The binder covers a mostly helical surface of its target, the DMP19 C-terminal domain-containing protein from Eubacteriales, a DNA mimic protein. This surface mixes acidic side chains with aromatic and amide groups.

Target sequence: MENYAKPILENTKIPQNAVYGIYEVLIDKQSDNISLNEIERDVYLICNYEGEINNGGFDQFLFNGYNTNLFDGEFVKLTKEALLKIKANKNAEFIDSAMNIVGESKTGAETDEQAEQLSELDNLFYKYPEDLSQLQLNYIEEHIDLFIK

Starting binder sequence: MRKRKVSFAEMVEAAVQIRKALEGDEPITDEQLERYEEAIDSVDLPDELMEGVKEEFEKVKKENQ

Here is the predicted structure of the unmutated complex.
């Protein structure tokens, strides 16, 4: 077994690119039915969160997160917990806000008002009040010995 | 209208598996090819982010013919 994160961090100077390289390994492990440890899962969830919102907003994040069997259906909850672990407290609050906007809906926004409110939340996310890539790098480095292929 | 939203994780998986197929590591099944085509076609990202993936996917489609 070999540590896959160390060479990525050594050879990749831009934090976002380093985290994305690690995310690709996590995706590949899941495709091969290799279990993620808790730290790897946290990084996977946060990368997914960031990618979903940049691709389709909080609407997409909630829809896909509520409609997956991954992690025993606790995808959205575990994503918030992972954000708190890396000290992305503002982003954890964004998840709470998104959930409050859609209420009990499992399909995202169902009204024009909900869609508008989610779009305004997306705009707050796009300002990047927290440097998610750097926060994730700090978390990865703190737990570096757990990134084993 | 269909409500399926292709996830970011599905798009990244498609990119990783296409790369592995081009490098000869693992063959792509017809089922995987259909799934990856749906993922690539459904993503609403800027073209410069997806250009390499789309180009590699077209190579795999030609090789599968």
């Amino acid at each position: 077994m070999e540590n896959y994160a160390k060479p990525i961090l050594e050879n990749t100077k831009i934090p976002q690119n380093a985290v994305y390289g690690i995310y690709e390994v996590l995706i590949d492990k899941q495709s091969d039915n290799i279990s993620l440890n808790e730290i790897e899962r946290d990084v996977y969830l946060i990368c997914n969160y960031e990618g979903e919102i940049n691709n389709g907003g909080f609407d997409q994040f909630l829809f896909n997160g509520y409609n997956t069997n991954l992690f025993d259906g606790e995808f959205v909850k575990l994503t918030k917990e992972a954000l708190l672990k890396i000290k992305a407290n503002k982003n954890a609050e964004f998840i709470d806000s998104a959930m409050n906007i859609v209420g009990e809906s499992k399909t995202g926004a169902e009204t024009d008002e909900q869609a508008e409110q989610l779009s305004e939340l997306d705009n707050l996310f796009y300002k990047y009040p927290e440097d998610l890539s750097q926060l994730q790098l700090n978390y990865i480095e703190e737990h570096i010995d757990l990134f084993i292929k | 209208m269909r409500k399926r939203k292709v996830s970011f994780a599905e798009m990244v998986e498609a990119a990783v598996q296409i790369r592995k197929a081009l490098e000869g590591d693992e063959p792509i099944t017809d089922e995987q090819l259909e799934r990856y085509e749906e993922a690539i076609d459904s993503v609403d990202l800027p073209d410069e982010l997806m250009e390499g993936v789309k180009e590699e996917f077209e190579k795999v489609k030609k090789e599968n013919q």

All structures and binding outcomes here are computed predictions; none has been measured. Every replacement is in the binder, and each mutant is compared with the parent sequence, the best design up to that point.

## Mutant 1: R19M and L45T

Arg19, in the binder's first helix, forms a salt bridge with target Glu24, while the loop residue Leu45 grazes target Asn55. Predicted affinity is lower, and the parent sequence stays. The mutant cannot be placed reliably on the target. Losing the charge pair may contribute, but the two replacements cannot be separated.

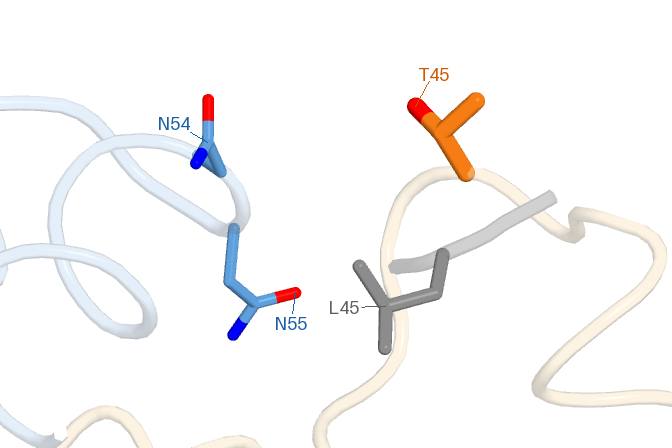
L45T near target Asn54 and Asn55, with the mutant overlaid on the parent's pose (old side chain gray, new orange, target residues blue). Each close-up shows one of several predicted models, with close polar atoms joined by dashes; some don't hold up in repeat predictions, and the text doesn't count them.

## Mutant 2: F8L

Phe8, in the first helix, packs against target Tyr23, Gly51 and Glu52 and makes a backbone hydrogen bond to Glu52. The replacement is expected to hurt binding and is dropped. No dependable pose emerges. Leucine probably cannot cover the space over the target's glycine as a flat ring does.

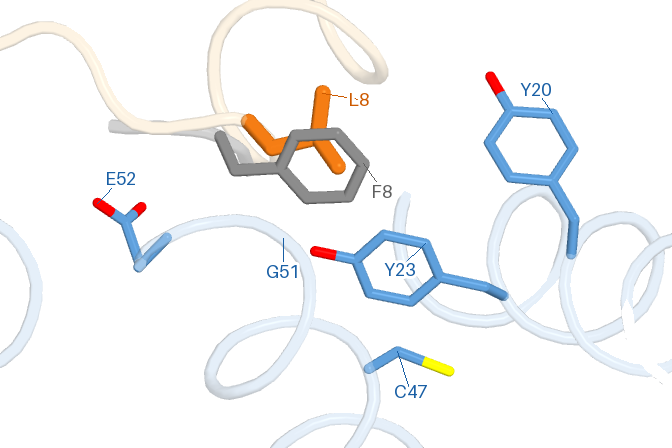
F8L with target Tyr20, Tyr23, Cys47, Gly51 and Glu52.

## Mutant 3: K5L and V43Q

Both positions lie in loops: Lys5 pairs with target Asp59 and rests on Gln60 and Phe63, and Val43 brushes target Asn55. Predicted affinity is about the same, so neither replacement is kept. Leu5 retains the packing and Gln43 the marginal contact, suggesting that this salt bridge is dispensable.

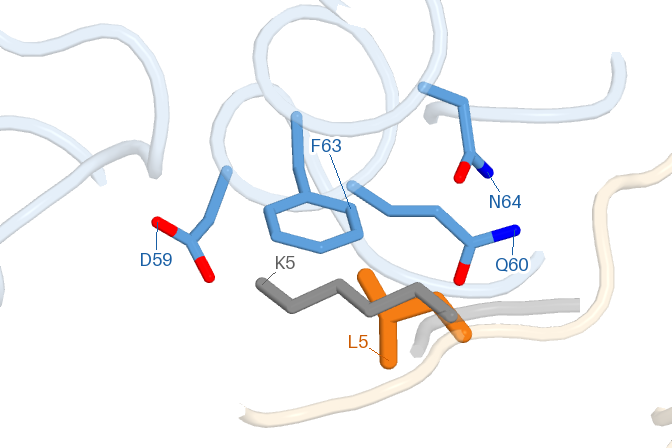
K5L with target Asp59, Gln60, Phe63 and Asn64.

## Mutant 4: F8Y

Phe8 lies against target Tyr23, Gly51 and Glu52. With tyrosine, predicted affinity hardly moves, and the parent sequence stands. Tyr8 reproduces the packing and the backbone hydrogen bond, which points to the aromatic ring as the useful feature.

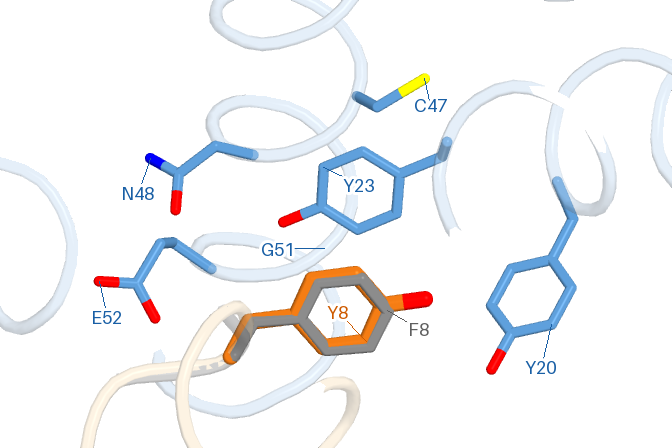
F8Y with target Tyr20, Tyr23, Cys47, Asn48, Gly51 and Glu52.

## Mutant 5: K3L and K5Y

In the binder's N-terminal loop, Lys3 skims target Phe63, and Lys5 contacts target Asp59, Gln60 and Phe63. The pair is expected to make little difference and is not retained. Leu3 has no lasting contact, while Tyr5 packs on Gln60 and Phe63. Again, position 5 seems able to do without its charge.

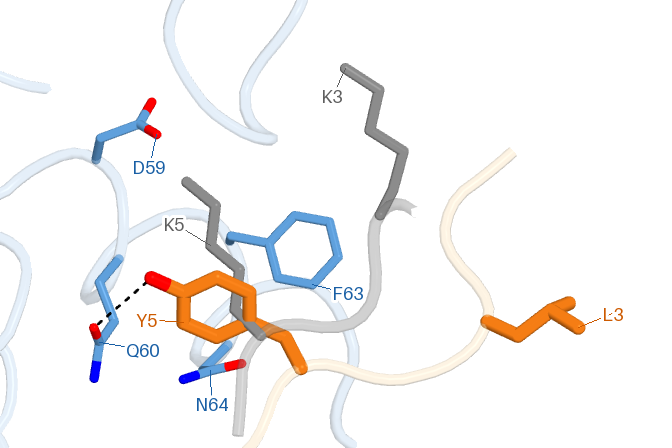
K5Y and K3L with target Asp59, Gln60, Phe63 and Asn64.

## Mutant 6: K5H and V12L

Lys5 has its salt bridge to target Asp59, and Val12, in the first helix, sits against target Tyr20, Tyr23 and Ile27. Predicted affinity decreases, and the mutant is discarded. Its pose is uncertain. Since position 5 accepts leucine and tyrosine, crowding by the longer Leu12 is the likelier cause, though histidine is not ruled out.

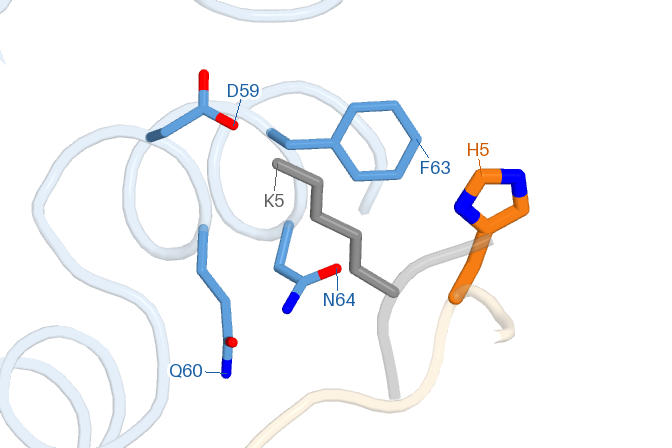
K5H with target Asp59, Gln60, Phe63 and Asn64.

## Mutant 7: A15I

Ala15, in the first helix, has no stable contact with the target. Predicted affinity increases, and this mutant becomes the parent sequence. Ile15 makes no stable contact either, but binder Lys20 gains packing on target Asp28 and a salt bridge to Asp32, and binder Asp44 gains a backbone hydrogen bond to target Asn55. The larger side chain may act indirectly, by adjusting the binder's own packing.

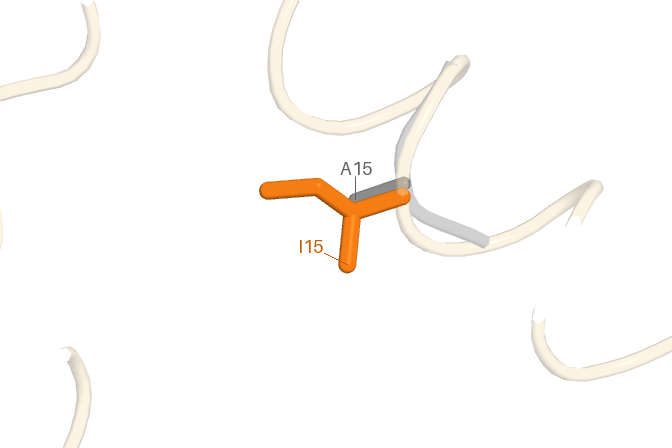
A15I, with no target residue near enough to be drawn.

## Mutant 8: R19L and E48Q

Arg19 pairs with target Glu24, and Glu48, in the binder's third helix, hydrogen-bonds to target Asn17. Predicted affinity is much lower, so both replacements are dropped. Neither new residue holds a target contact; binder Lys20 also loses its packing on target Asp28, and binder Leu49 on target Asn17. Both mutants lacking Arg19 fare worse, which implicates its salt bridge without isolating it.

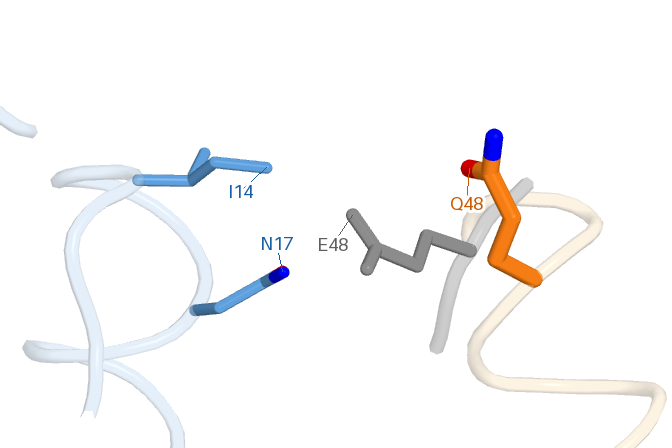
E48Q with target Ile14 and Asn17.

## Mutant 9: P46S

The loop residue Pro46 leans on target Gln16. Serine leaves predicted affinity essentially unchanged and is not adopted. It hydrogen-bonds to target Asn17, while binder Asp44 loses its backbone bond to target Asn55; the gain and losses may cancel.

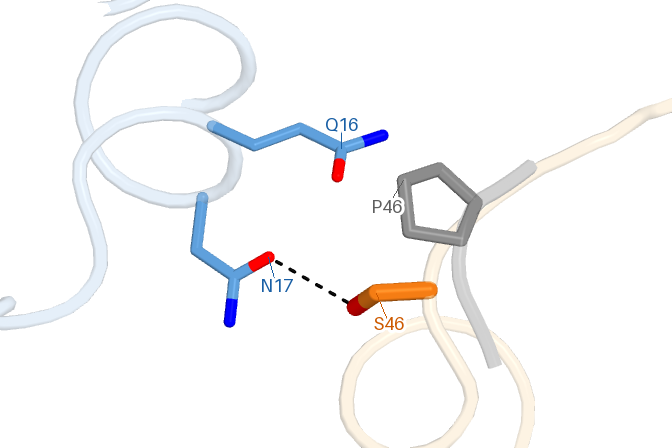
P46S with target Gln16 and Asn17.

## Mutant 10: D44V

Asp44, in the same loop, makes a backbone hydrogen bond to target Asn55. This replacement is expected to help binding and enters the parent sequence. Val44 keeps the bond and adds packing on Asn55. Removing a negative charge near an acidic target may also be favorable.

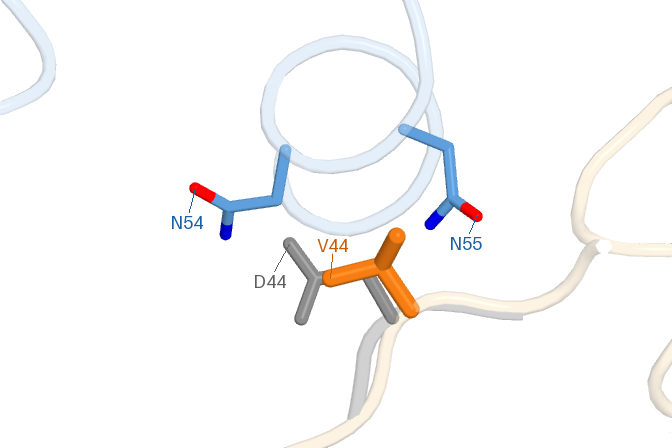
D44V with target Asn54 and Asn55.

## Mutant 11: R2K and I18V

Arg2, in the N-terminal loop, forms a salt bridge with target Asp59 and a hydrogen bond to the backbone of target Thr107. Ile18, in the first helix, has no persistent target contact. Predicted affinity is higher, and both replacements are carried forward. Lys2 preserves both interactions and adds packing on target Phe63 and Thr107, while Val18 stays off the interface. The added packing is a plausible reason, but an internal effect of Val18 is also possible.

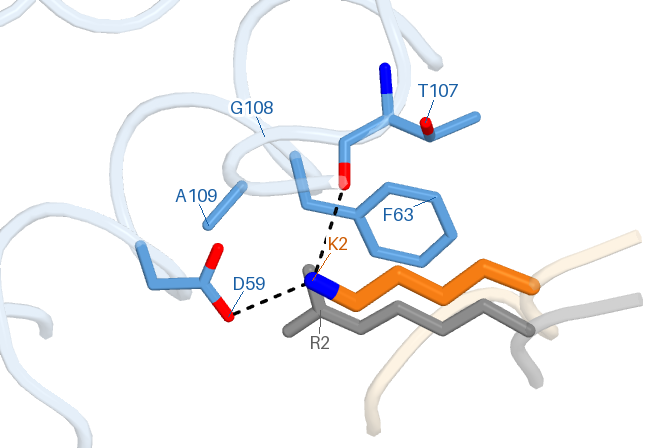
R2K with target Asp59, Phe63, Thr107, Gly108 and Ala109.

## Mutant 12: P46I

Pro46 rests against target Gln16. Predicted affinity decreases sharply, and proline stays. Ile46 packs on target Tyr20 instead, as binder Phe8 now does too, while binder Val12 loses Tyr20 and binder Val44 loses both contacts with target Asn55. Given that serine is tolerated, isoleucine's branched bulk probably displaces the loop.

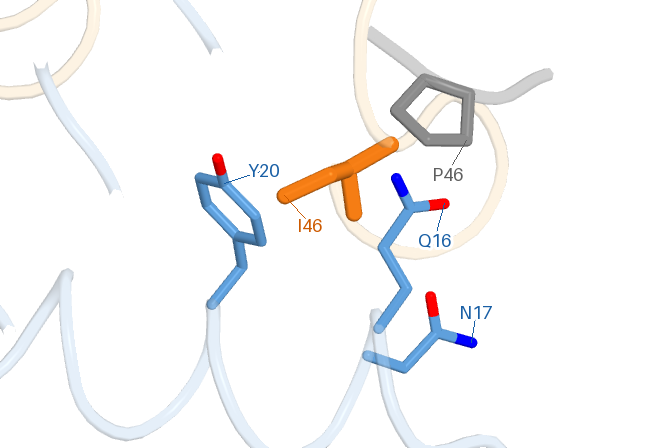
P46I with target Gln16, Asn17 and Tyr20.

## Mutant 13: R4W and S7A

In the N-terminal loop, Arg4 packs on target Phe63 and Ser7 on target Asn64. Together the replacements are expected to hurt binding badly, and they are rejected. No reliable pose is found. Tryptophan's bulk, the lost charge or the missing serine hydroxyl could each be responsible.

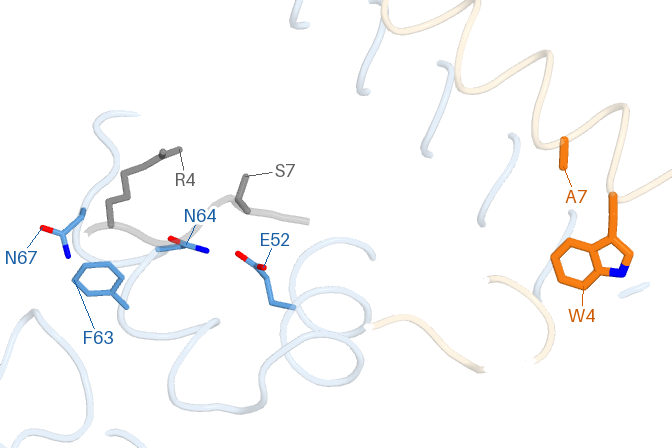
R4W and S7A near target Glu52, Phe63, Asn64 and Asn67, with the mutant overlaid on the parent's pose.

## Mutant 14: L49H and E56D

In the third helix, Leu49 packs against target Asn17 and Tyr20, whereas Glu56 has no regular target contact. Predicted affinity is lower, leaving the parent sequence in place. His49 keeps the packing and hydrogen-bonds to the Asn17 backbone, and Asp56 remains off the interface. Binder Pro46 and Glu48 gain packing on target Tyr20 and Asn17, respectively, so the contacts do not explain the decline. Burying a polar histidine or weakening the helix with aspartate might.

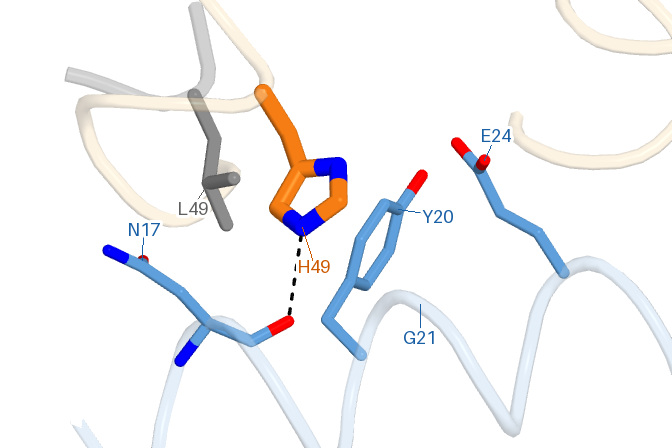
L49H with target Asn17, Tyr20, Gly21 and Glu24.

## Mutant 15: F8Y and K20R

Phe8 packs on target Tyr23, Gly51 and Glu52, and Lys20, farther along the first helix, bridges target Asp28 and Asp32. Predicted affinity holds roughly level, and neither replacement is kept. Tyr8 and Arg20 make the same contacts, presumably because the ring and the positive charge are conserved.

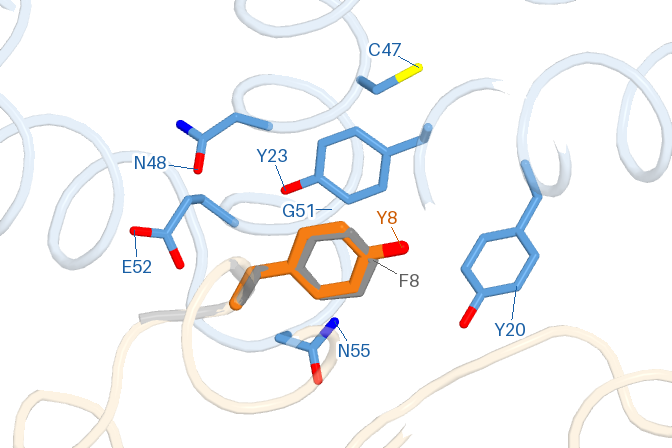
F8Y with target Tyr20, Tyr23, Cys47, Asn48, Gly51, Glu52 and Asn55.

## Mutant 16: M11Q

Met11, in the first helix, packs on target Asn55. No appreciable change in binding is expected, and methionine remains. Gln11 only grazes Asn55, so this packing appears to contribute little.

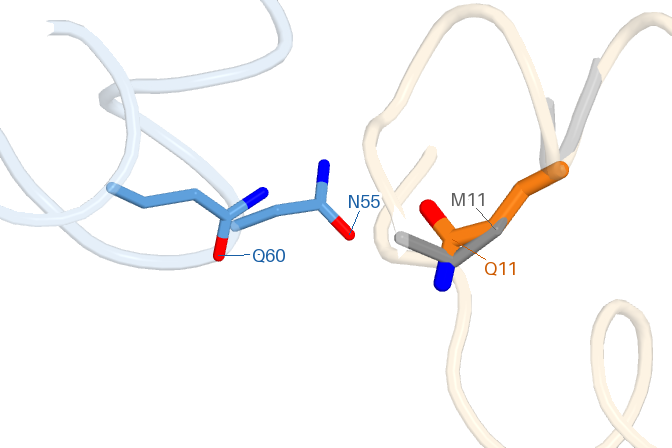
M11Q with target Asn55 and Gln60.

## Mutant 17: A9W

Ala9, in the first helix, lightly touches target Tyr23, Ile27, Tyr44 and Asn48. Predicted affinity is similar with tryptophan, which is not adopted. Trp9 packs on target Asn48, Glu52, Asn64, Leu70 and Phe75. The contacts do not explain why this wider reach brings no gain.

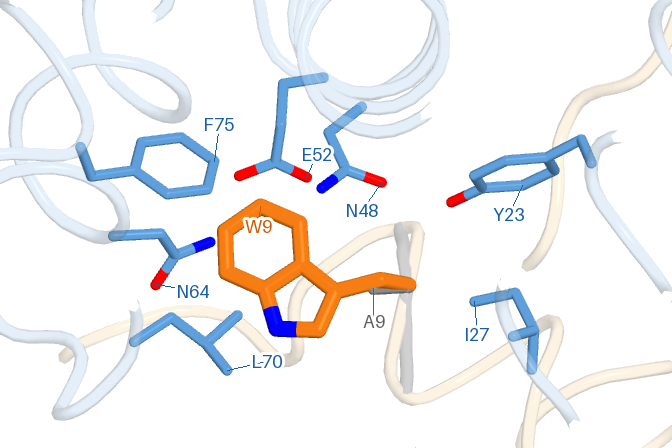
A9W with target Tyr23, Ile27, Asn48, Glu52, Asn64, Leu70 and Phe75.

## The resulting design

The best design is mutant 11, which combines R2K, A15I, I18V and D44V. Its interface is modelled with confidence, and its predicted affinity is far higher than that of the starting binder.

Final binder sequence: MKKRKVSFAEMVEAIVQVRKALEGDEPITDEQLERYEEAIDSVVLPDELMEGVKEEFEKVKKENQ

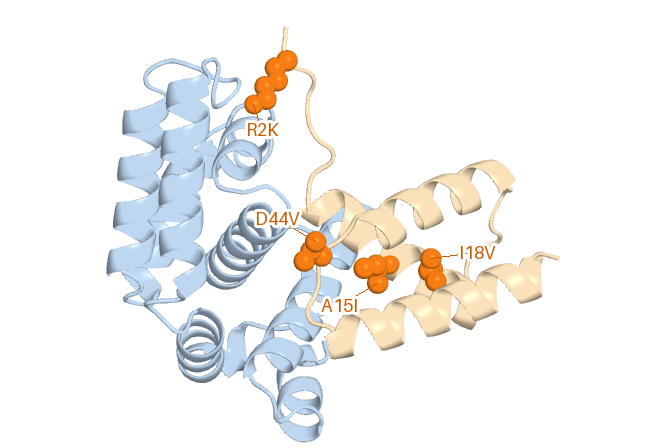
The final complex, with the target pale blue, the binder pale orange and side chains that differ from the start as orange spheres.

The predictions favor a first helix that presents an aromatic ring, phenylalanine or tyrosine, at position 8 to target Tyr23, Gly51 and Glu52, with valine at 12 against target Tyr20, Tyr23 and Ile27. Positive side chains suit the acidic patches: binder Arg19 at target Glu24, lysine or arginine at 20 for target Asp28 and Asp32, and binder Lys2 at target Asp59. Valine at 44 is favored beside target Asn55, as is isoleucine at 15, away from direct contact. Binder Glu48 and Leu49 cover target Asn17, with proline or serine at 46. Positions 5, 9 and 11 tolerate some change.

The predictions most clearly disfavor leucine at 8 and isoleucine at 46. Removing Arg19, enlarging Val12, or altering Arg4, Ser7, Leu45, Glu48, Leu49 or Glu56 in the binder also looks risky, although that evidence comes only from paired replacements.